The target is a thioesterase family protein from Corynebacterium.

Target sequence: MHSHPKIGDTVEHVYTVRNDKMVPDLFPESEEYRAMPRVFATGFMVGLLEWAAINALKPHLESSEDSLGTVVDIKHSAPTPAGATLTVTAQCVTSAPPYFEWRVTAVDGDGDVAADGLHGRNVIEVERFLRRVDAKAERLVGNS

Starting binder: SPPTPEQRRQQESFVRSAKQSAAFAAGLDPEAAKPAERLAARMERLVKNQAVTFEEFLRLVERLHRMVGDVLNN

In silico complex, binder last:
């Protein structure tokens, strides 16, 4: 990293929820999920909160670097319909390179807090990290 | 001096994050991650026993995350 986020640094990310991000869409192969109500899925909400933190890190990374989500401590506390707009705020609360953590909050157009919590990310060297993942894949999957 | 109530809540949050990060590293390389897992467990004990100042605890937080980073990038 050529720089890093500081405690208190804040980014905002605005997202209009797509109709293909509903609970039934999370695992299309699952009969159980397909039968569930059509509201913005918690799994996609976590990805949306991560996206704000990814944006916060991007200006600080070298071309050989990226980040991994390693801490997810989130409450999903209000439903969001398709077509609604969420404003995500990520405020840096831990700056301990190569680890960073944000308070992440998604708020809808009514002012309701749809999600709130903590998200932690580790900065990695992509090539080195992928070699470790490949070694694990050989142990778990092999040539089968 | 003892941690304030807010600092105590923050210590508990940092222990959860430390344990989650060390566990992620262990899922990648269990042997290389053992020192980080041991440090996270020690951090939890120090907080529960009130055996560490807030400043000393933050240094352990930094050390823990450096160890995890080393495992992920090795």

All structures and binding effects described here come from computation, not experiment.

## Design 1

Q: What does F24->A, in helix 1 of the starting binder, do?

A: It makes a poorer predicted binder, so the starting sequence remains the template. The phenyl ring lies against target L68 and T70, while alanine reaches only T70. The lost nonpolar coverage probably outweighs two new hydrogen bonds elsewhere.

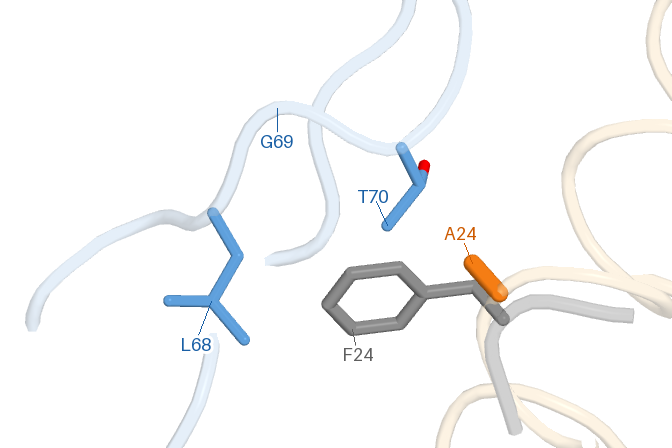
F24->A beside target L68, G69 and T70, with the old side chain gray, the new one orange and target residues blue. Here and below, any dashes link polar atoms that lie close in one sampled model; the text follows the consensus of the predictions, so the two can differ.

## Design 2

Q: How does L72->Q in helix 3 fare?

A: This is a much poorer predicted binder. Leucine nestles against target N122, I124 and F129, a largely hydrophobic patch that probably disfavors a polar amide. The mutant cannot be placed reliably, so its contacts are unknown.

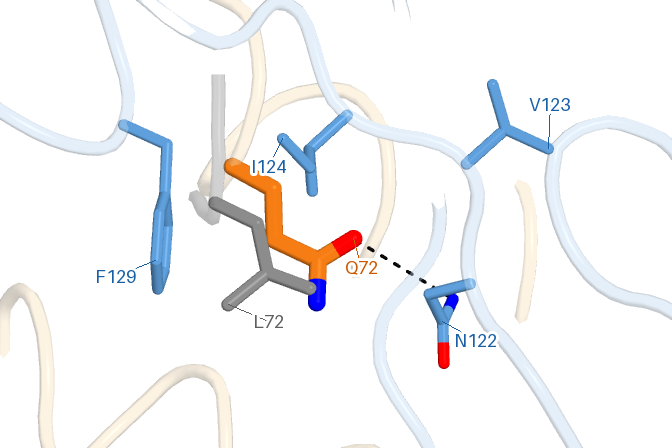
L72->Q with target N122, V123, I124 and F129.

## Design 3

Q: What follows from S17->Q in helix 1?

A: The result is a poorer predicted binder. Glutamine keeps serine's hydrogen bond to target E101 and adds packing against target V71 and E101. However, helix 3 loses contacts with target F129 and R128, suggesting that the longer side chain shifts the binder.

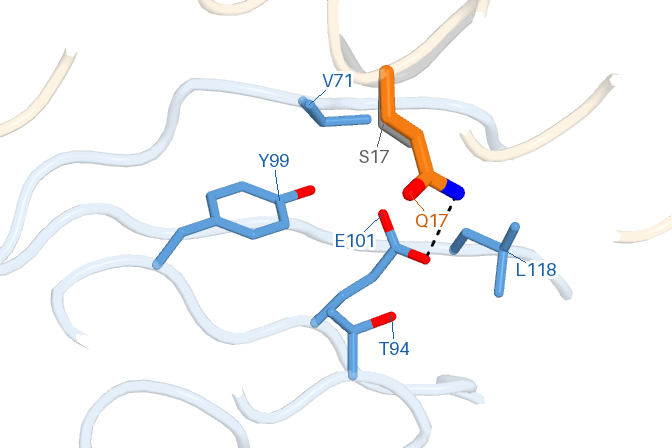
S17->Q with target V71, Y99 and E101.

## Design 4

Q: What happens with L28->E in helix 1?

A: It yields a poorer predicted binder. Leucine rests against target F129, R132 and V133, and its backbone hydrogen-bonds to target R139. Glutamate only grazes F129 and R132, so charge seems no substitute for hydrophobic packing, even near arginine.

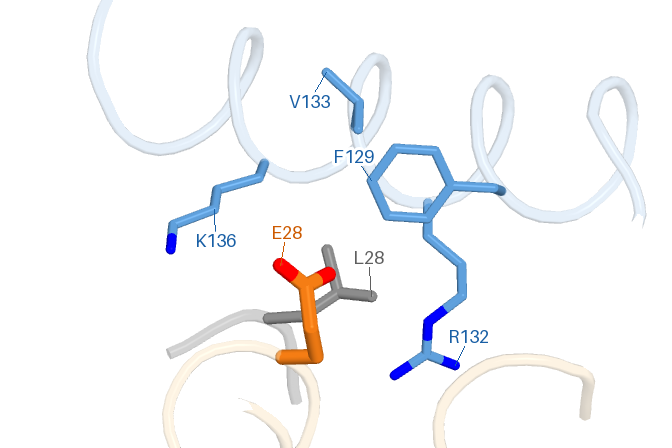
L28->E with target F129, R132, V133 and K136.

## Design 5

Q: And L28->Q, a neutral side chain at that position?

A: This too is a poorer predicted binder, with no dependable model of the complex. The likely cost is losing leucine's nonpolar contact with target F129 and V133, since no charge is added.

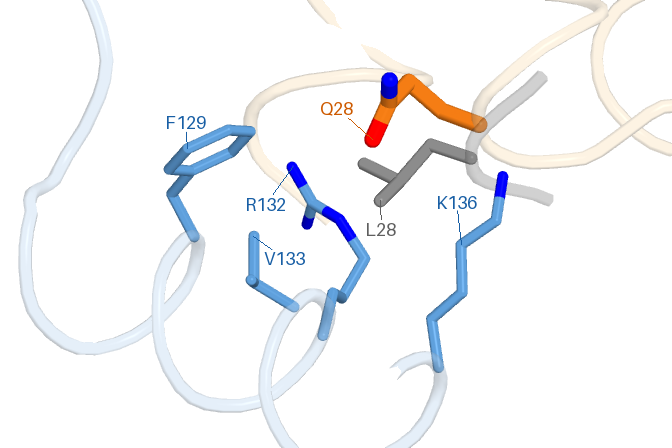
L28->Q with target F129, R132, V133 and K136.

## Design 6

Q: How does the shorter acid, L28->D, compare with the template?

A: It is again a poorer predicted binder. Its placement is uncertain, but all three polar replacements point to a preference for a hydrophobic residue against this target helix.

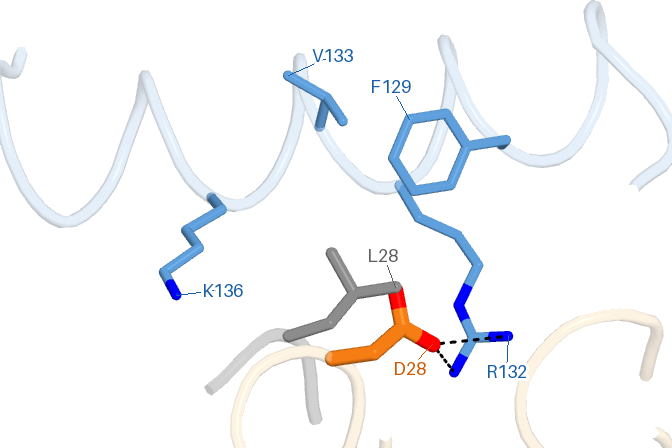
L28->D with target F129, R132, V133 and K136.

## Design 7

Q: What is the effect of H65->R in helix 3?

A: The design is a much poorer predicted binder. Histidine lies against target Y99, and a long, charged arginine may be a poor replacement for that ring. Without a trustworthy bound structure, this explanation is tentative.

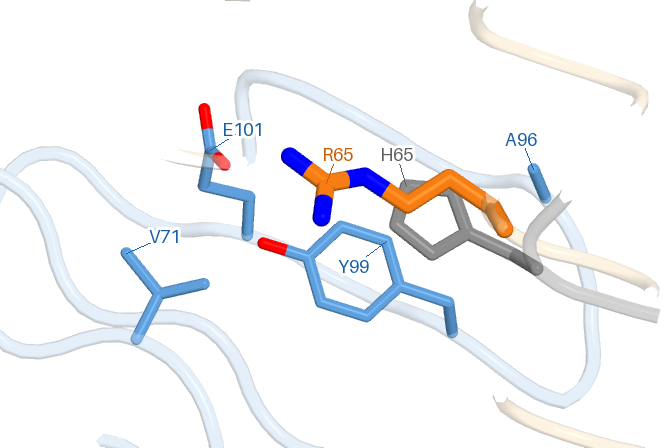
H65->R with target V71, A96, Y99 and E101.

## Design 8

Q: What does S21->T in helix 1 do?

A: It gives a better predicted binder and becomes the template. Serine only brushes target T70, V71, Y99 and N122, whereas threonine packs against Y99, its extra methyl group probably filling a small gap. Binder H65 also reaches target A96, though contacts with target V133 and F129 are lost elsewhere.

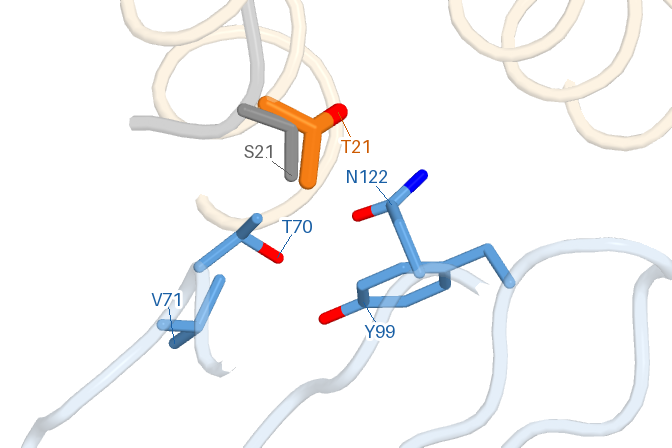
S21->T with target T70, V71, Y99 and N122.

## Design 9

Q: How does V71->A in the binder's helix 3 fare?

A: It is a comparable predicted binder and is not kept. Valine's backbone hydrogen-bonds to target R132, which alanine hardly touches. Neither that bond nor the larger side chain appears essential.

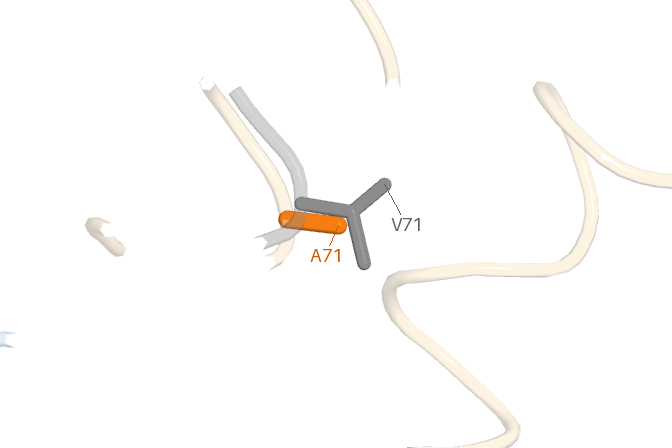
V71->A in the binder, with no target residue near enough to draw.

## Design 10

Q: What comes of L72->Y in helix 3?

A: A much poorer predicted binder results. Tyrosine keeps leucine's contacts with target N122 and I124 and adds L68 and F129, while binder H65 leaves target A96. These contacts do not explain so large a drop, but the patch may resist a bulky ring with a polar hydroxyl.

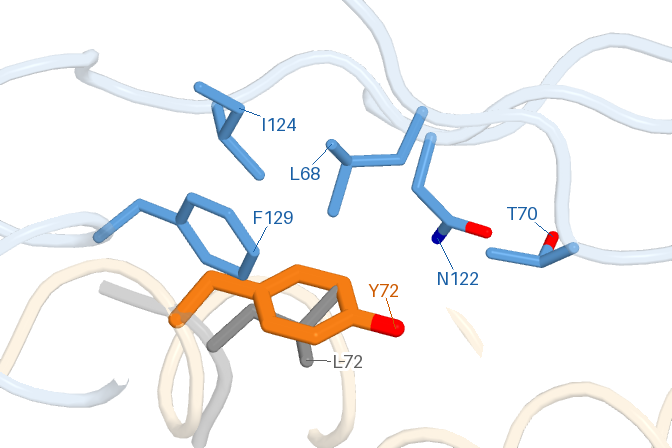
L72->Y with target L68, N122, I124 and F129.

## Design 11

Q: What about G69->N in the binder's helix 3?

A: This is a similar predicted binder, and the template stands. Asparagine packs against target P98, which glycine scarcely reaches. Binder S17 and T21 lose contact with target Y99, possibly cancelling the gains here and elsewhere.

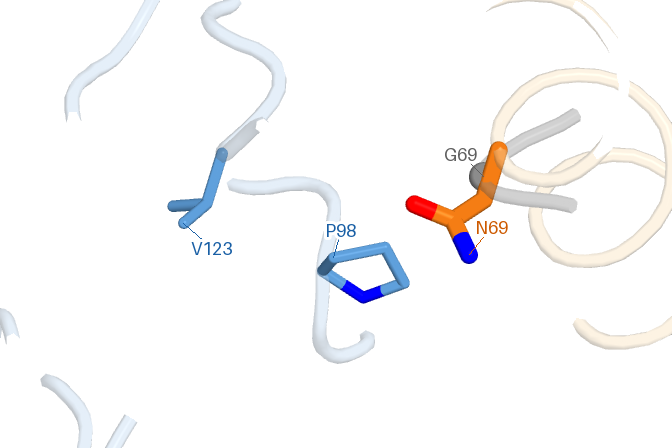
G69->N with target P98 and V123.

## Design 12

Q: What happens with G27->E in helix 1?

A: It makes a much poorer predicted binder. Glutamate retains the backbone hydrogen bond to target K136 and adds a salt bridge to it, while binder N74 loses its backbone bond to target R132. The contacts leave the size of the drop unexplained, though glycine's smallness or flexibility may matter.

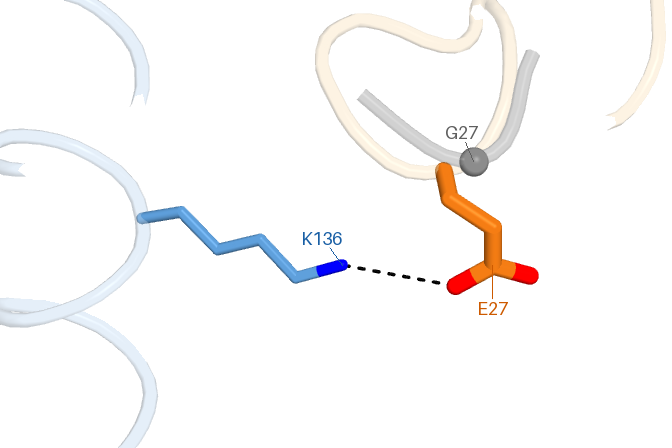
G27->E with target K136.

## Design 13

Q: How does H65->Y in helix 3 turn out?

A: It is a better predicted binder and joins T21 in the template. Like histidine, tyrosine lies against target A96 and Y99, but its larger ring probably covers them more fully. Binder L28 also regains target V133, although two other contacts lapse.

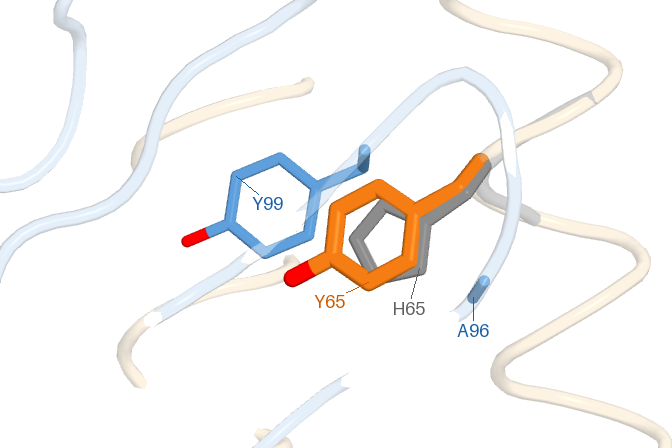
H65->Y with target A96 and Y99.

## Design 14

Q: What does Q20->F in helix 1 do?

A: It produces a much poorer predicted binder whose position on the target is unresolved. Glutamine touches target V71 and hydrogen-bonds to the backbone of target T70. A phenyl ring cannot make that bond and may also crowd the strand.

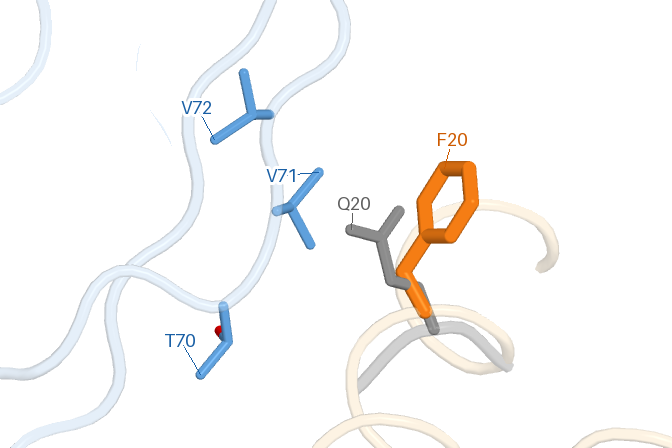
Q20->F with target T70, V71 and V72.

## Design 15

Q: What follows from F14->Q in helix 1?

A: The design is a better predicted binder and becomes the template, retaining T21 and Y65. Phenylalanine leans on target T94, whereas glutamine hydrogen-bonds to it. An amide seems a better match for this small polar residue than a hydrophobic ring.

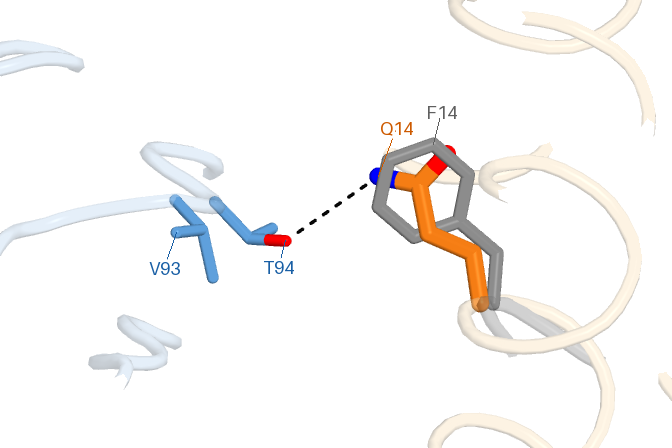
F14->Q with target V93 and T94.

## Design 16

Q: How does F24->Y in helix 1 fare?

A: It is about as good a predicted binder, and F24 stays. Both rings cover target L68 and T70. Together with the alanine result, this suggests that the ring matters and the hydroxyl adds little.

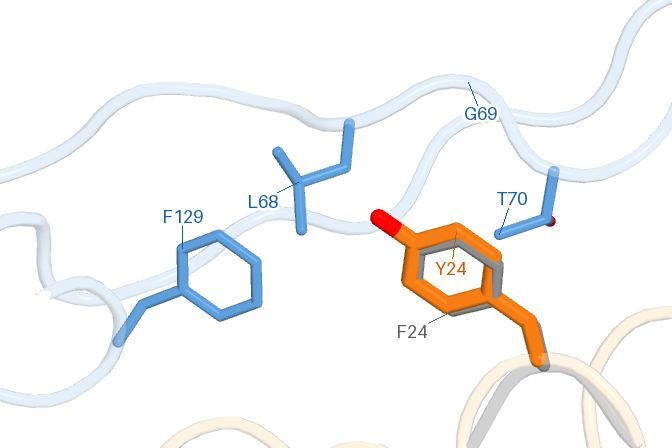
F24->Y with target L68, G69, T70 and F129.

## Design 17

Q: What about D29->S, in the loop after helix 1?

A: It gives a comparable predicted binder and is not adopted. Aspartate's packing and salt bridge with target R132 give way to a hydrogen bond. The backbone of binder N74 also bonds to that arginine, which may compensate.

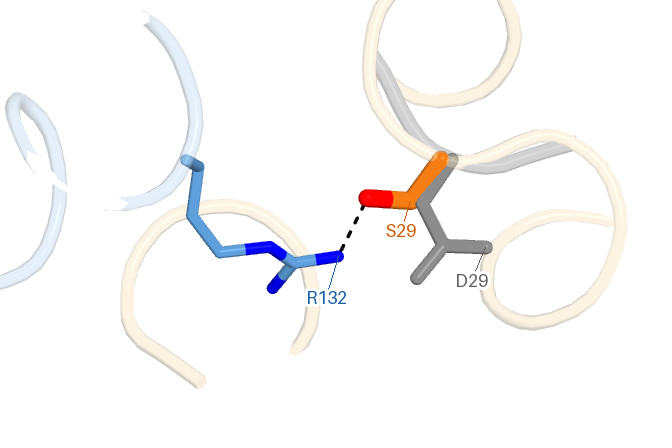
D29->S with target R132.

## Design 18

Q: What is the effect of N74->D at the binder's C-terminus?

A: The mutant is a similar predicted binder, so the template is unchanged. Asparagine only skims target R128 and R132, while aspartate forms a salt bridge with R132. At a chain end, mobility and competing water may blunt the benefit.

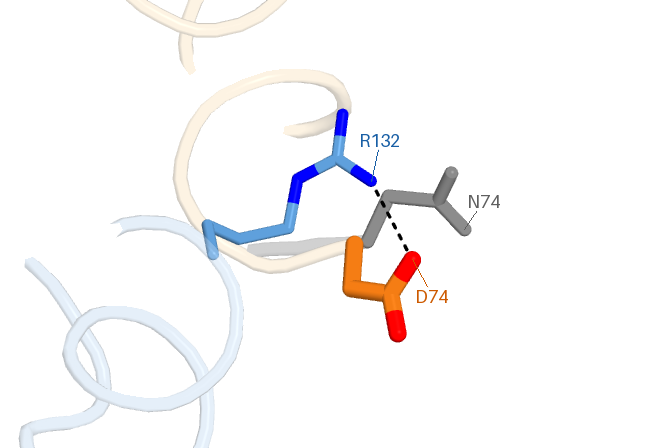
N74->D with target R132.

## Design 19

Q: What does Y65->F in helix 3 do?

A: It leaves a roughly equal predicted binder, and Y65 is retained. In this template tyrosine packs against target Y99, and phenylalanine touches both Y99 and A96. The advantage over histidine therefore probably comes from the six-membered ring rather than the hydroxyl.

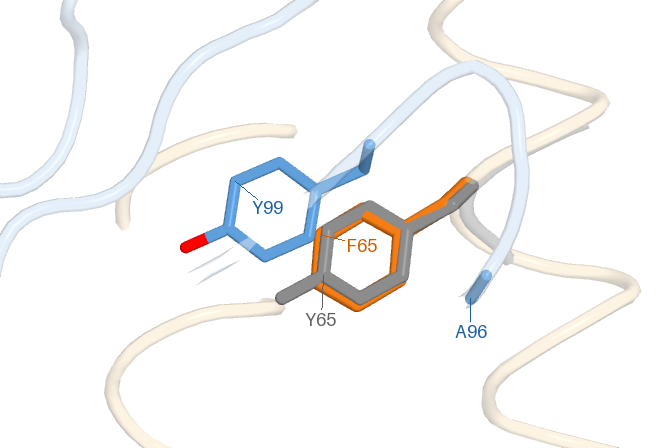
Y65->F with target A96 and Y99.

## The final binder

The best overall is design 15, carrying F14->Q/S21->T/H65->Y. It is a much better predicted binder than the start, with a confidently modelled interface.

Final sequence: SPPTPEQRRQQESQVRSAKQTAAFAAGLDPEAAKPAERLAARMERLVKNQAVTFEEFLRLVERLYRMVGDVLNN

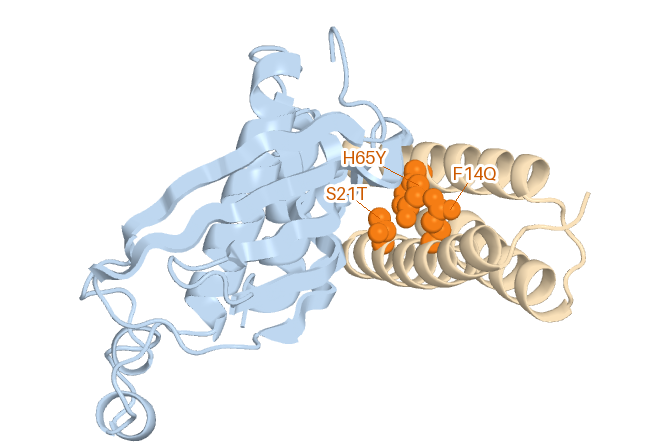
The whole final complex, with the target pale blue, the binder pale orange and side chains that differ from the start as orange spheres.

## What this target wants

The predictions favor hydrophobic anchors on two binder helices: an aromatic ring at 24 against target L68 and T70, leucine at 28 against target F129 and R132, tyrosine or phenylalanine at 65 against target Y99, and leucine at 72 against target N122 and I124.

Along the target's strands, they favor polar partners from helix 1: glutamine at 14 for target T94, serine at 17 for target E101, and glutamine at 20 for the backbone of target T70. Threonine at 21 both hydrogen-bonds to target T70 and packs against target Y99.

Binder positions 29, 69, 71 and 74 tolerate the mutations tried, and neither added salt bridge improves predicted binding. The predictions argue against polar residues at 28, alanine at 24 and glutamine at 17, and most strongly against phenylalanine at 20, glutamate in place of G27, arginine at 65, and glutamine or tyrosine at 72.